The starting design is a 69-residue helical minibinder set against a TonB C-terminal domain-containing protein from Caulobacter.

Target sequence: MLGLAIAAISGACNAAETARAVKPSEWRARPSGDMASRYYPDRAQRMEVGGQAVVDCRIGPEGKLEDCKVLSESPAEYGFGEAAIRLTKFMELAPPSEKDKRKGRMRRIIPVGFAVPRS

Starting design: MKEALKKFLEDLQKRLKIASAVGVDNEAAYAAYYGMAAAAAGEDKVDDDYDLPPEYKKLFEEAVKLYKQ

The two are predicted to dock like this:
């Protein structure tokens, strides 16, 4: 009597996803300068501190970013990593190529720089 | 992140008037940040798929070098 259980084949379970750096030519949408200023960390803005962050995101089939993690931020304790994560929702890249998919290159390392707002 | 790289990026931000890296049109102005990302990903060289001005390649390579130190 009982139904056939179709075993889910998790092709991703045994294939470690790897990251590569984003290339400048891959951008389809970037946060505007207004968006970057809007998401500038409050403490960094008050203290007039610039910084940078590097994030690691999974790239979805339409080039949208998901599952983003902070790899590094500098200086620490100003929230640049968190701000960079929030900005990722305004980013869009070219979808993964077939070569990327075969190699498991489904993550992108993305640099984000924060320059002190000028006024 | 290494102190030398931090200083390099801060100086570049000031000299190039980079407002915030991801939202600026001029991809050459962000070359050092792409070098930092490449180094963080374990990459050592500029990809030939980049069609970059010579200054961009130099900035990219300097950031990679400083990150790896």
């Amino acid at each position: 009597m009982l139904g056939l259980a179709i075993a889910a084949i998790s092709g991703a379970c045994n294939a470690a996803e790897t990251a590569r750096a984003v290339k400048p030519s891959e951008w389809r949408a970037r946060p505007s300068g207004d968006m970057a200023s809007r998401y500038y960390p409050d403490r960094a803005q008050r203290m007039e501190v610039g910084g940078q962050a590097v994030v690691d995101c999974r790239i979805g089939p339409e080039g949208k970013l998901e599952d983003c993690k902070v790899l590094s931020e500098s200086p620490a304790e100003y929230g640049f990593g968190e701000a960079a994560i929030r900005l990722t929702k305004f980013m869009e890249l070219a979808p993964p190529s077939e070569k990327d998919k075969r190699k498991g290159r489904m993550r992108r390392i993305i640099p984000v720089g924060f320059a002190v707002p000028r006024s | 992140m290494k102190e030398a790289l931090k200083k390099f990026l801060e100086d570049l931000q000031k000299r190039l008037k980079i407002a915030s890296a991801v939202g600026v049109d001029n991809e050459a102005a962000y070359a050092a940040y792409y070098g930092m990302a490449a180094a963080a990903a374990g990459e050592d060289k500029v990809d030939d798929d980049y069609d970059l001005p010579p200054e961009y390649k130099k900035l990219f390579e300097e950031a990679v070098k400083l990150y790896k130190q």

All structures and outcomes here are computed, and none has been checked by experiment. The binder's second helix lies across the target's strands, with Tyr33, Met36, Ala37 and Ala41 covering target Val54, Ile109 and Pro111. From the preceding loop, binder Val22 reaches a hydrophobic patch around target Trp27. The first helix passes target Gln52, and an acidic loop after the second helix lies near target Lys23.

The first candidate combines Leu9His, Val22Gln and Glu27Val. Binder Leu9 rests on target Gln52, Val22 nestles among target Trp27, Pro31, Met91 and Val112, and Glu27 touches target Pro24 and forms a salt bridge with Arg30. Computed binding goes down sharply, and no reliable pose emerges. A polar amide in a hydrophobic patch and a lost charge pair are both plausible costs, but their effects cannot be separated.

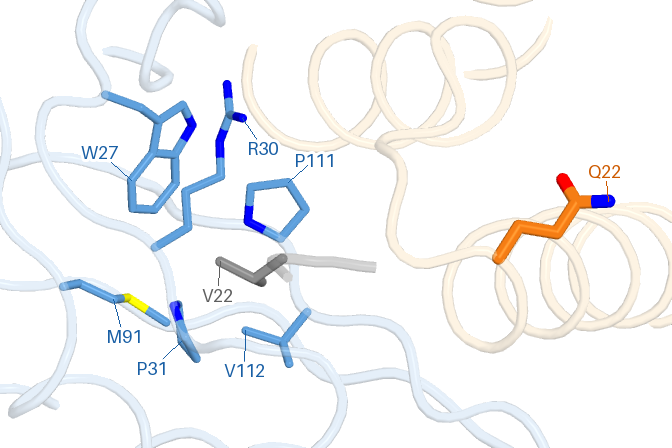
Val22Gln overlaid on the earlier pose near target Trp27, Pro31, Met91 and Val112, with the old side chain gray, the new one orange and target residues blue. Throughout, dashed lines are the polar contacts of just the one model drawn; the description keeps to bonds found in a majority of the models.

Ala38Tyr, Ala41Leu and Asp49Ser come next. Binder Ala41 sits against target Arg20 and Ile109, while Ala38 and Asp49 only graze target Ala21 and Lys23, respectively. The modelled interface deteriorates badly, leaving the binder's placement uncertain. Enlarging two alanines may crowd the helix, although the lost charge could also matter.

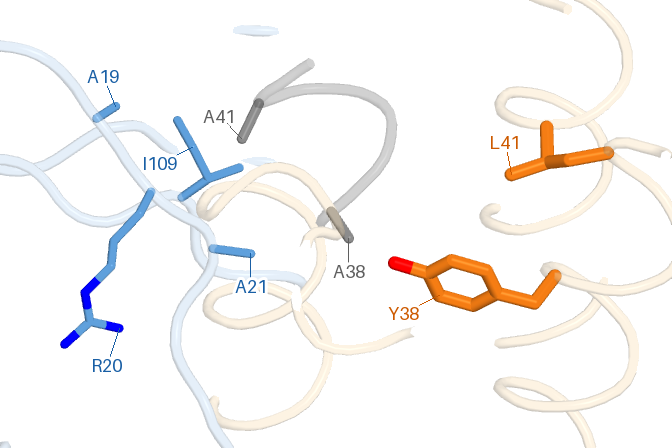
Ala41Leu and Ala38Tyr overlaid on the earlier pose beside target Arg20, Ala21 and Ile109.

Ala41Met, on its own, replaces the methyl group facing target Arg20 and Ile109 with a long, flexible side chain. This candidate is predicted to bind far worse and has no dependable pose. In this sequence, at least, the extra length seems hard to accommodate.

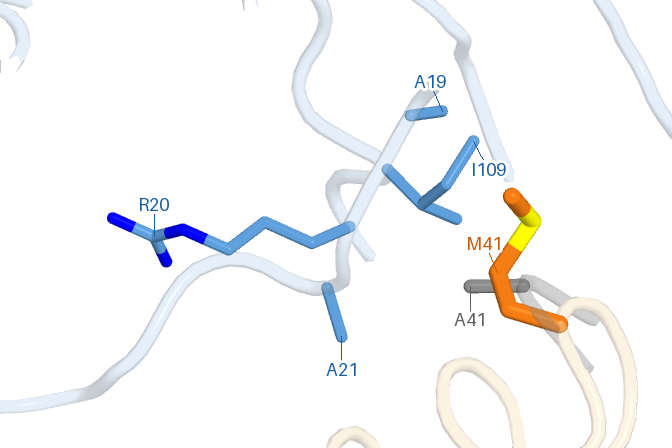
Ala41Met overlaid on the earlier pose beside target Ala19, Arg20, Ala21 and Ile109.

Another candidate carries Met1Gln, Lys17Glu and Ala19Phe. Binder Met1 lies on target Gln52 and Ser74, Lys17 is near the like-charged target Arg118, and Ala19 shares a backbone hydrogen bond with target Ala115. The set is predicted to destabilize the complex greatly, and no clear arrangement remains. Any relief of charge repulsion may be outweighed by poorer packing at position 1 or a bulky ring in the loop.

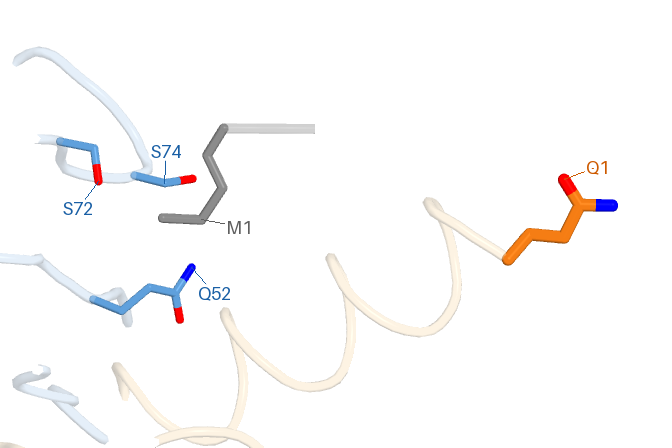
Met1Gln overlaid on the earlier pose near target Gln52, Ser72 and Ser74.

Now take Lys6Arg, Ala41Met and Asp48Glu together. Binder Lys6 brushes target Gln52, Ser74 and Pro75, Ala41 meets target Arg20 and Ile109, and Asp48 has no lasting partner. Computed binding goes up greatly, and this becomes the best design so far.

Arg6 packs against target Pro75, Met41 extends its contacts to target Ala19, and the longer Glu48 forms a salt bridge with target Lys99. Elsewhere, binder Gly23 hydrogen-bonds through backbone to target Arg30, while binder Tyr30 touches target Lys23 and hydrogen-bonds to the backbone of target Val22. Binder Tyr34 gives up target Pro24 and Trp27, and Glu43 loses its hydrogen bond to target Ala21. Since Ala41Met alone was unfavorable, its companions may support a shifted fit that makes room for it.

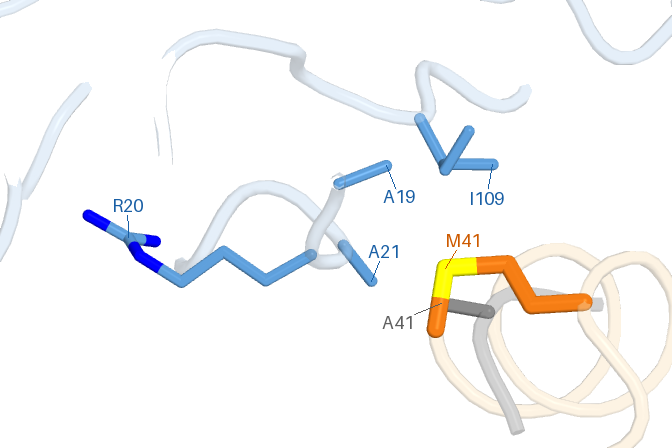
Ala41Met beside target Ala19, Arg20, Ala21 and Ile109.

On this new background, Gln13Met changes a first-helix residue in light contact with target Gly113, Phe114 and Ala115. The modelled interaction gets much weaker, with no trustworthy pose. Glutamine's amide may suit this stretch of target backbone better than a nonpolar chain, though such faint contacts offer little evidence.

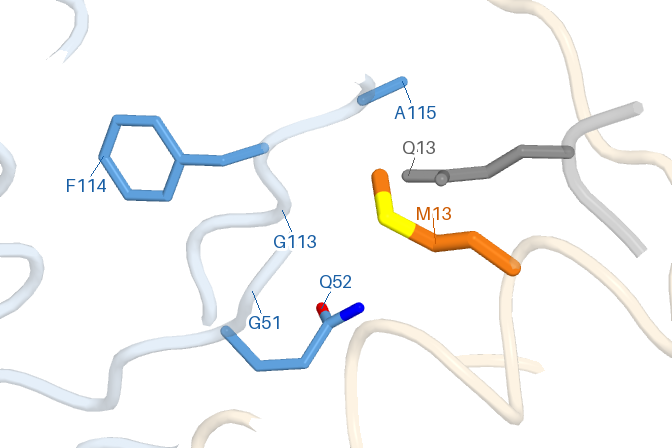
Gln13Met overlaid on the earlier pose near target Gly113, Phe114 and Ala115.

Ser20Pro, Ala37Ile and Tyr67Leu follow. Binder Ala37 fits against target Ile109 and Pro111, Ser20 skims target Ala36 and Gly113, and Tyr67 just reaches target Ser72. The result is predicted to bind much worse, and its position is unresolved. Branched isoleucine could overfill the space under the helix, or proline could distort the loop.

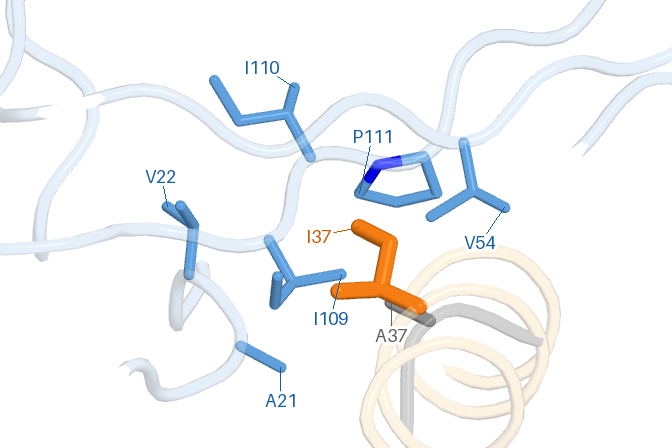
Ala37Ile overlaid on the earlier pose near target Val54, Ile109 and Pro111.

Ala19Ser adds a hydroxyl to a binder loop residue that by now has no consistent target contact. Computed binding falls steeply. Ser19 finds no partner either, and the salt bridge from binder Glu48 to target Lys99 disappears. The local contacts do not explain that distant loss.

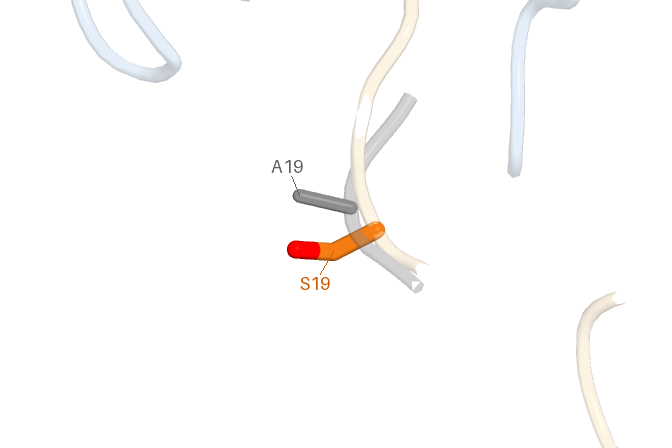
Ala19Ser, with no target residue close enough to be drawn.

With Leu9Asn, the first-helix leucine resting on target Gln52 becomes smaller and polar. The modelled interface deteriorates severely and yields no convincing pose. Asparagine offers less packing surface and favors helices less, so either the contact or the binder's own fold may suffer. This agrees with the earlier result involving histidine here.

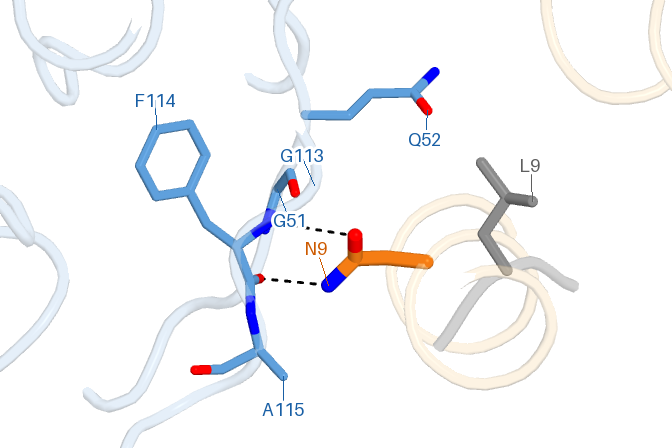
Leu9Asn near target Gly51, Gln52 and Phe114.

Consider Val22Ser, Asp25His and Tyr67Leu. Binder Val22 occupies the patch of target Trp27, Pro31, Met91 and Val112, Asp25 now has a salt bridge with target Arg30, and Tyr67 lightly touches target Ser72. The modelled interaction becomes far weaker, with no settled placement. As in the first candidate, a polar residue at 22 coincides with losing an acidic partner of Arg30, so either could be responsible.

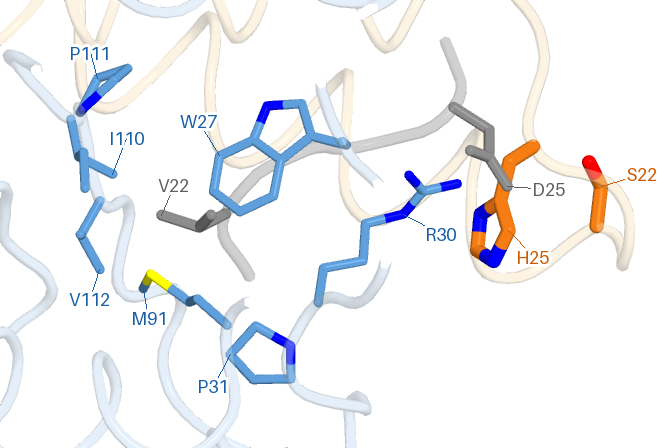
Val22Ser and Asp25His overlaid on the earlier pose near target Trp27, Arg30, Met91 and Val112.

Leu52Met exchanges one hydrophobic side chain for another at a binder loop position with no regular target contact. The edit is predicted to stabilize the complex, and it joins the best design so far. Met52 also stays clear of the target, so the effect is presumably indirect, perhaps through the binder's internal packing.

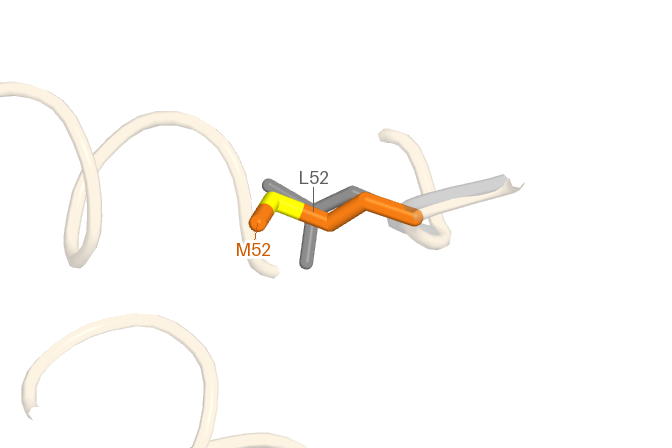
Leu52Met, with no target residue near enough to be shown.

Ala19Ser, Ala21Val and Val24Ile all fall in the loop between the first two helices. Binder Ala19 has no steady partner, Ala21 shares a backbone hydrogen bond with target Gly113, and Val24 grazes target Arg30. Computed binding is essentially unchanged, and the edits are not kept. Ser19, Val21 and Ile24 make only glancing contacts, with target Ala115, Gly113 and Arg30, respectively. Binder Tyr33 gains packing on target Gln52 as Arg6 loses it, so gains and losses may cancel.

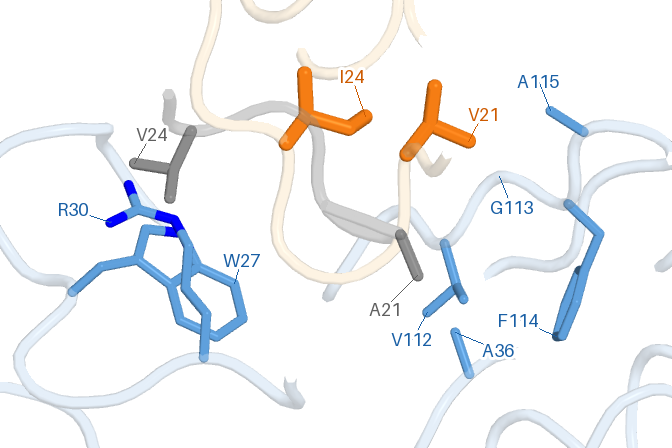
Ala21Val and Val24Ile near target Arg30, Ala36, Val112 and Gly113.

Tyr34Phe removes the hydroxyl from a second-helix ring that lies against target Ala21 and Val22. Computed binding goes down a long way, and the pose becomes uncertain. The hydroxyl appears to matter, but these packing contacts do not show why, as its original hydrogen bond to target Trp27 was already gone.

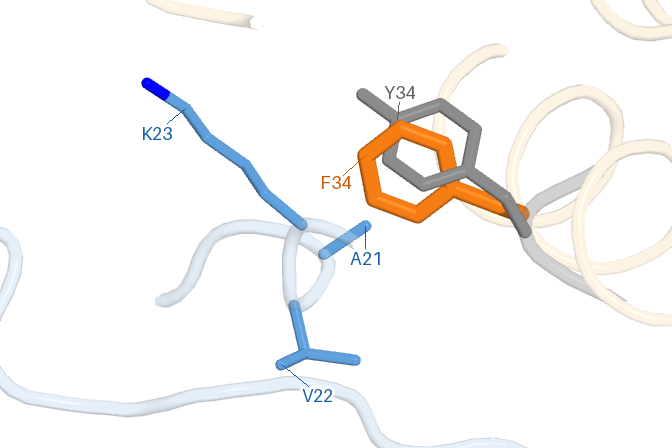
Tyr34Phe beside target Ala21, Val22 and Lys23.

Ala19Ser and Ala21Val return, this time with Ala38Val. Binder Ala19 lacks a stable contact, Ala21 has its backbone hydrogen bond to target Gly113, and Ala38 brushes target Ala21. The modelled interface improves, and all three edits are carried forward. Val21 now packs against target Ala36 and Val112, while Ser19 and Val38 add no firm contact. That hydrophobic packing is a plausible gain, but the same two loop edits did not produce it alongside Val24Ile, so the combination seems to matter.

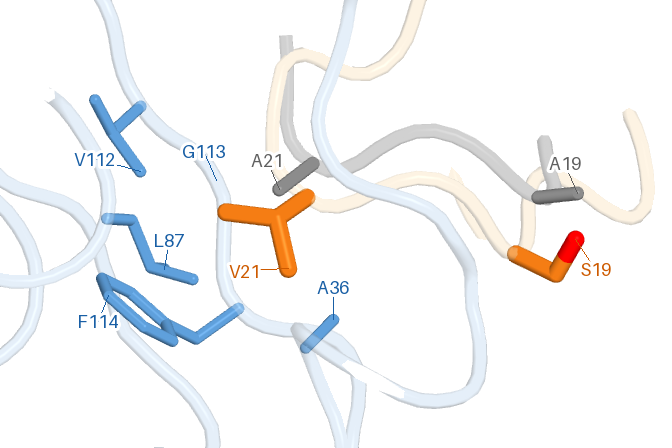
Ala21Val and Ala19Ser, with nearby target Ala36, Leu87, Val112 and Gly113.

Met41Phe puts a ring where the binder's methionine spreads over target Ala19, Arg20, Ala21 and Ile109. The candidate is predicted to bind far worse and cannot be placed reliably. A rigid ring probably cannot follow this surface as methionine does in a suitable background.

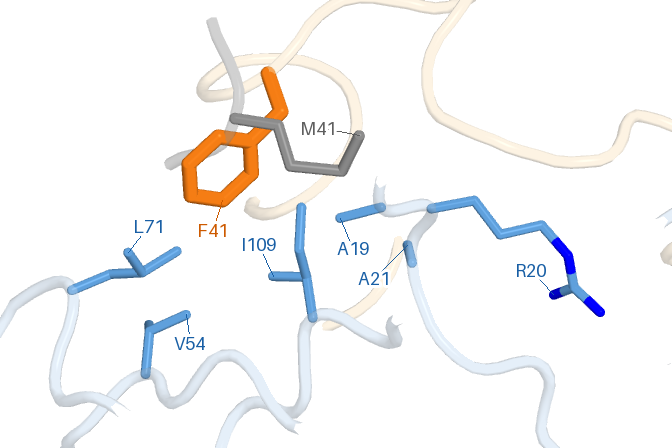
Met41Phe beside target Ala19, Arg20, Ala21 and Ile109.

Met1Phe, Ser20Asn and Tyr50Phe arrive together. Binder Met1 lies along target Gln52, Ser72, Glu73 and Ser74, Ser20 skims target Gly113, and Tyr50 rests on target Lys23 and Pro24. The modelled interaction weakens greatly, leaving no credible pose. A stiffer terminal side chain, an altered loop or the missing hydroxyl could each contribute.

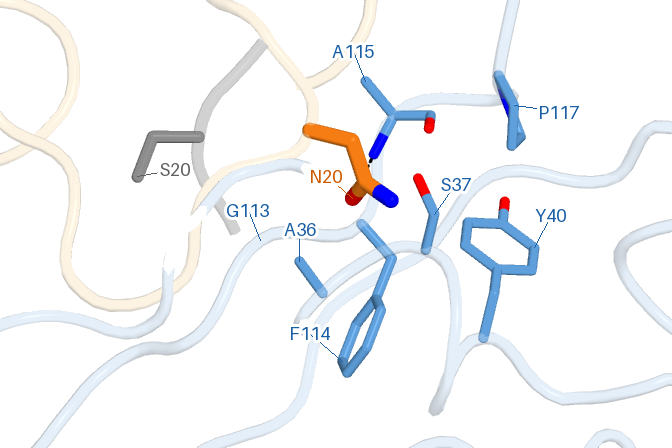
Ser20Asn near target Ala36, Tyr40, Gly113 and Phe114.

The best design overall carries Lys6Arg, Ala19Ser, Ala21Val, Ala38Val, Ala41Met, Asp48Glu and Leu52Met. It is predicted to bind far better than the starting design, with a confidently modelled interface.

Final design: MKEALRKFLEDLQKRLKISSVVGVDNEAAYAAYYGMAVAAMGEDKVDEDYDMPPEYKKLFEEAVKLYKQ

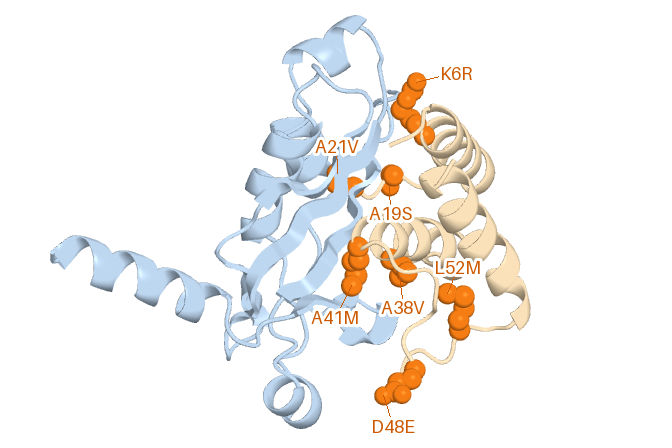
The whole final complex, with the target pale blue, the binder pale orange and side chains that differ from the start as orange spheres.

For this target, the predictions favor closely fitted hydrophobic packing with polar contacts around it. In the binder's first loop, Val22 fills the patch of target Trp27, Pro31, Met91 and Val112, and Val21 extends the coverage to target Ala36. On the second helix, Tyr33, Met36 and the small Ala37 and Ala40 cover target Val54, Leu71, Ile109 and Pro111, while flexible Met41 reaches target residues 19 to 21. Binder Tyr30 hydrogen-bonds to target Trp27 and the backbone of target Val22, and position 34 prefers tyrosine to phenylalanine.

At the edges, the favored design sets Met1, Arg6 and Leu9 around target Gln52, Gln13 against target Ala115, and Tyr50 on target Lys23 and Pro24. Acidic side chains meet the target's positive charges, with Asp47 pairing with Arg105, and Glu48 and Asp49 with Lys99.

Single edits argue against asparagine at binder position 9, methionine at 13, and phenylalanine at 34 or 41. Polar residues at 22, bulk at 37 and removal of acids facing target Arg30 also look risky, though they were tested only in groups. Met41 and Ser19 are each unfavorable when introduced alone, so the predictions support them only together with their accompanying edits.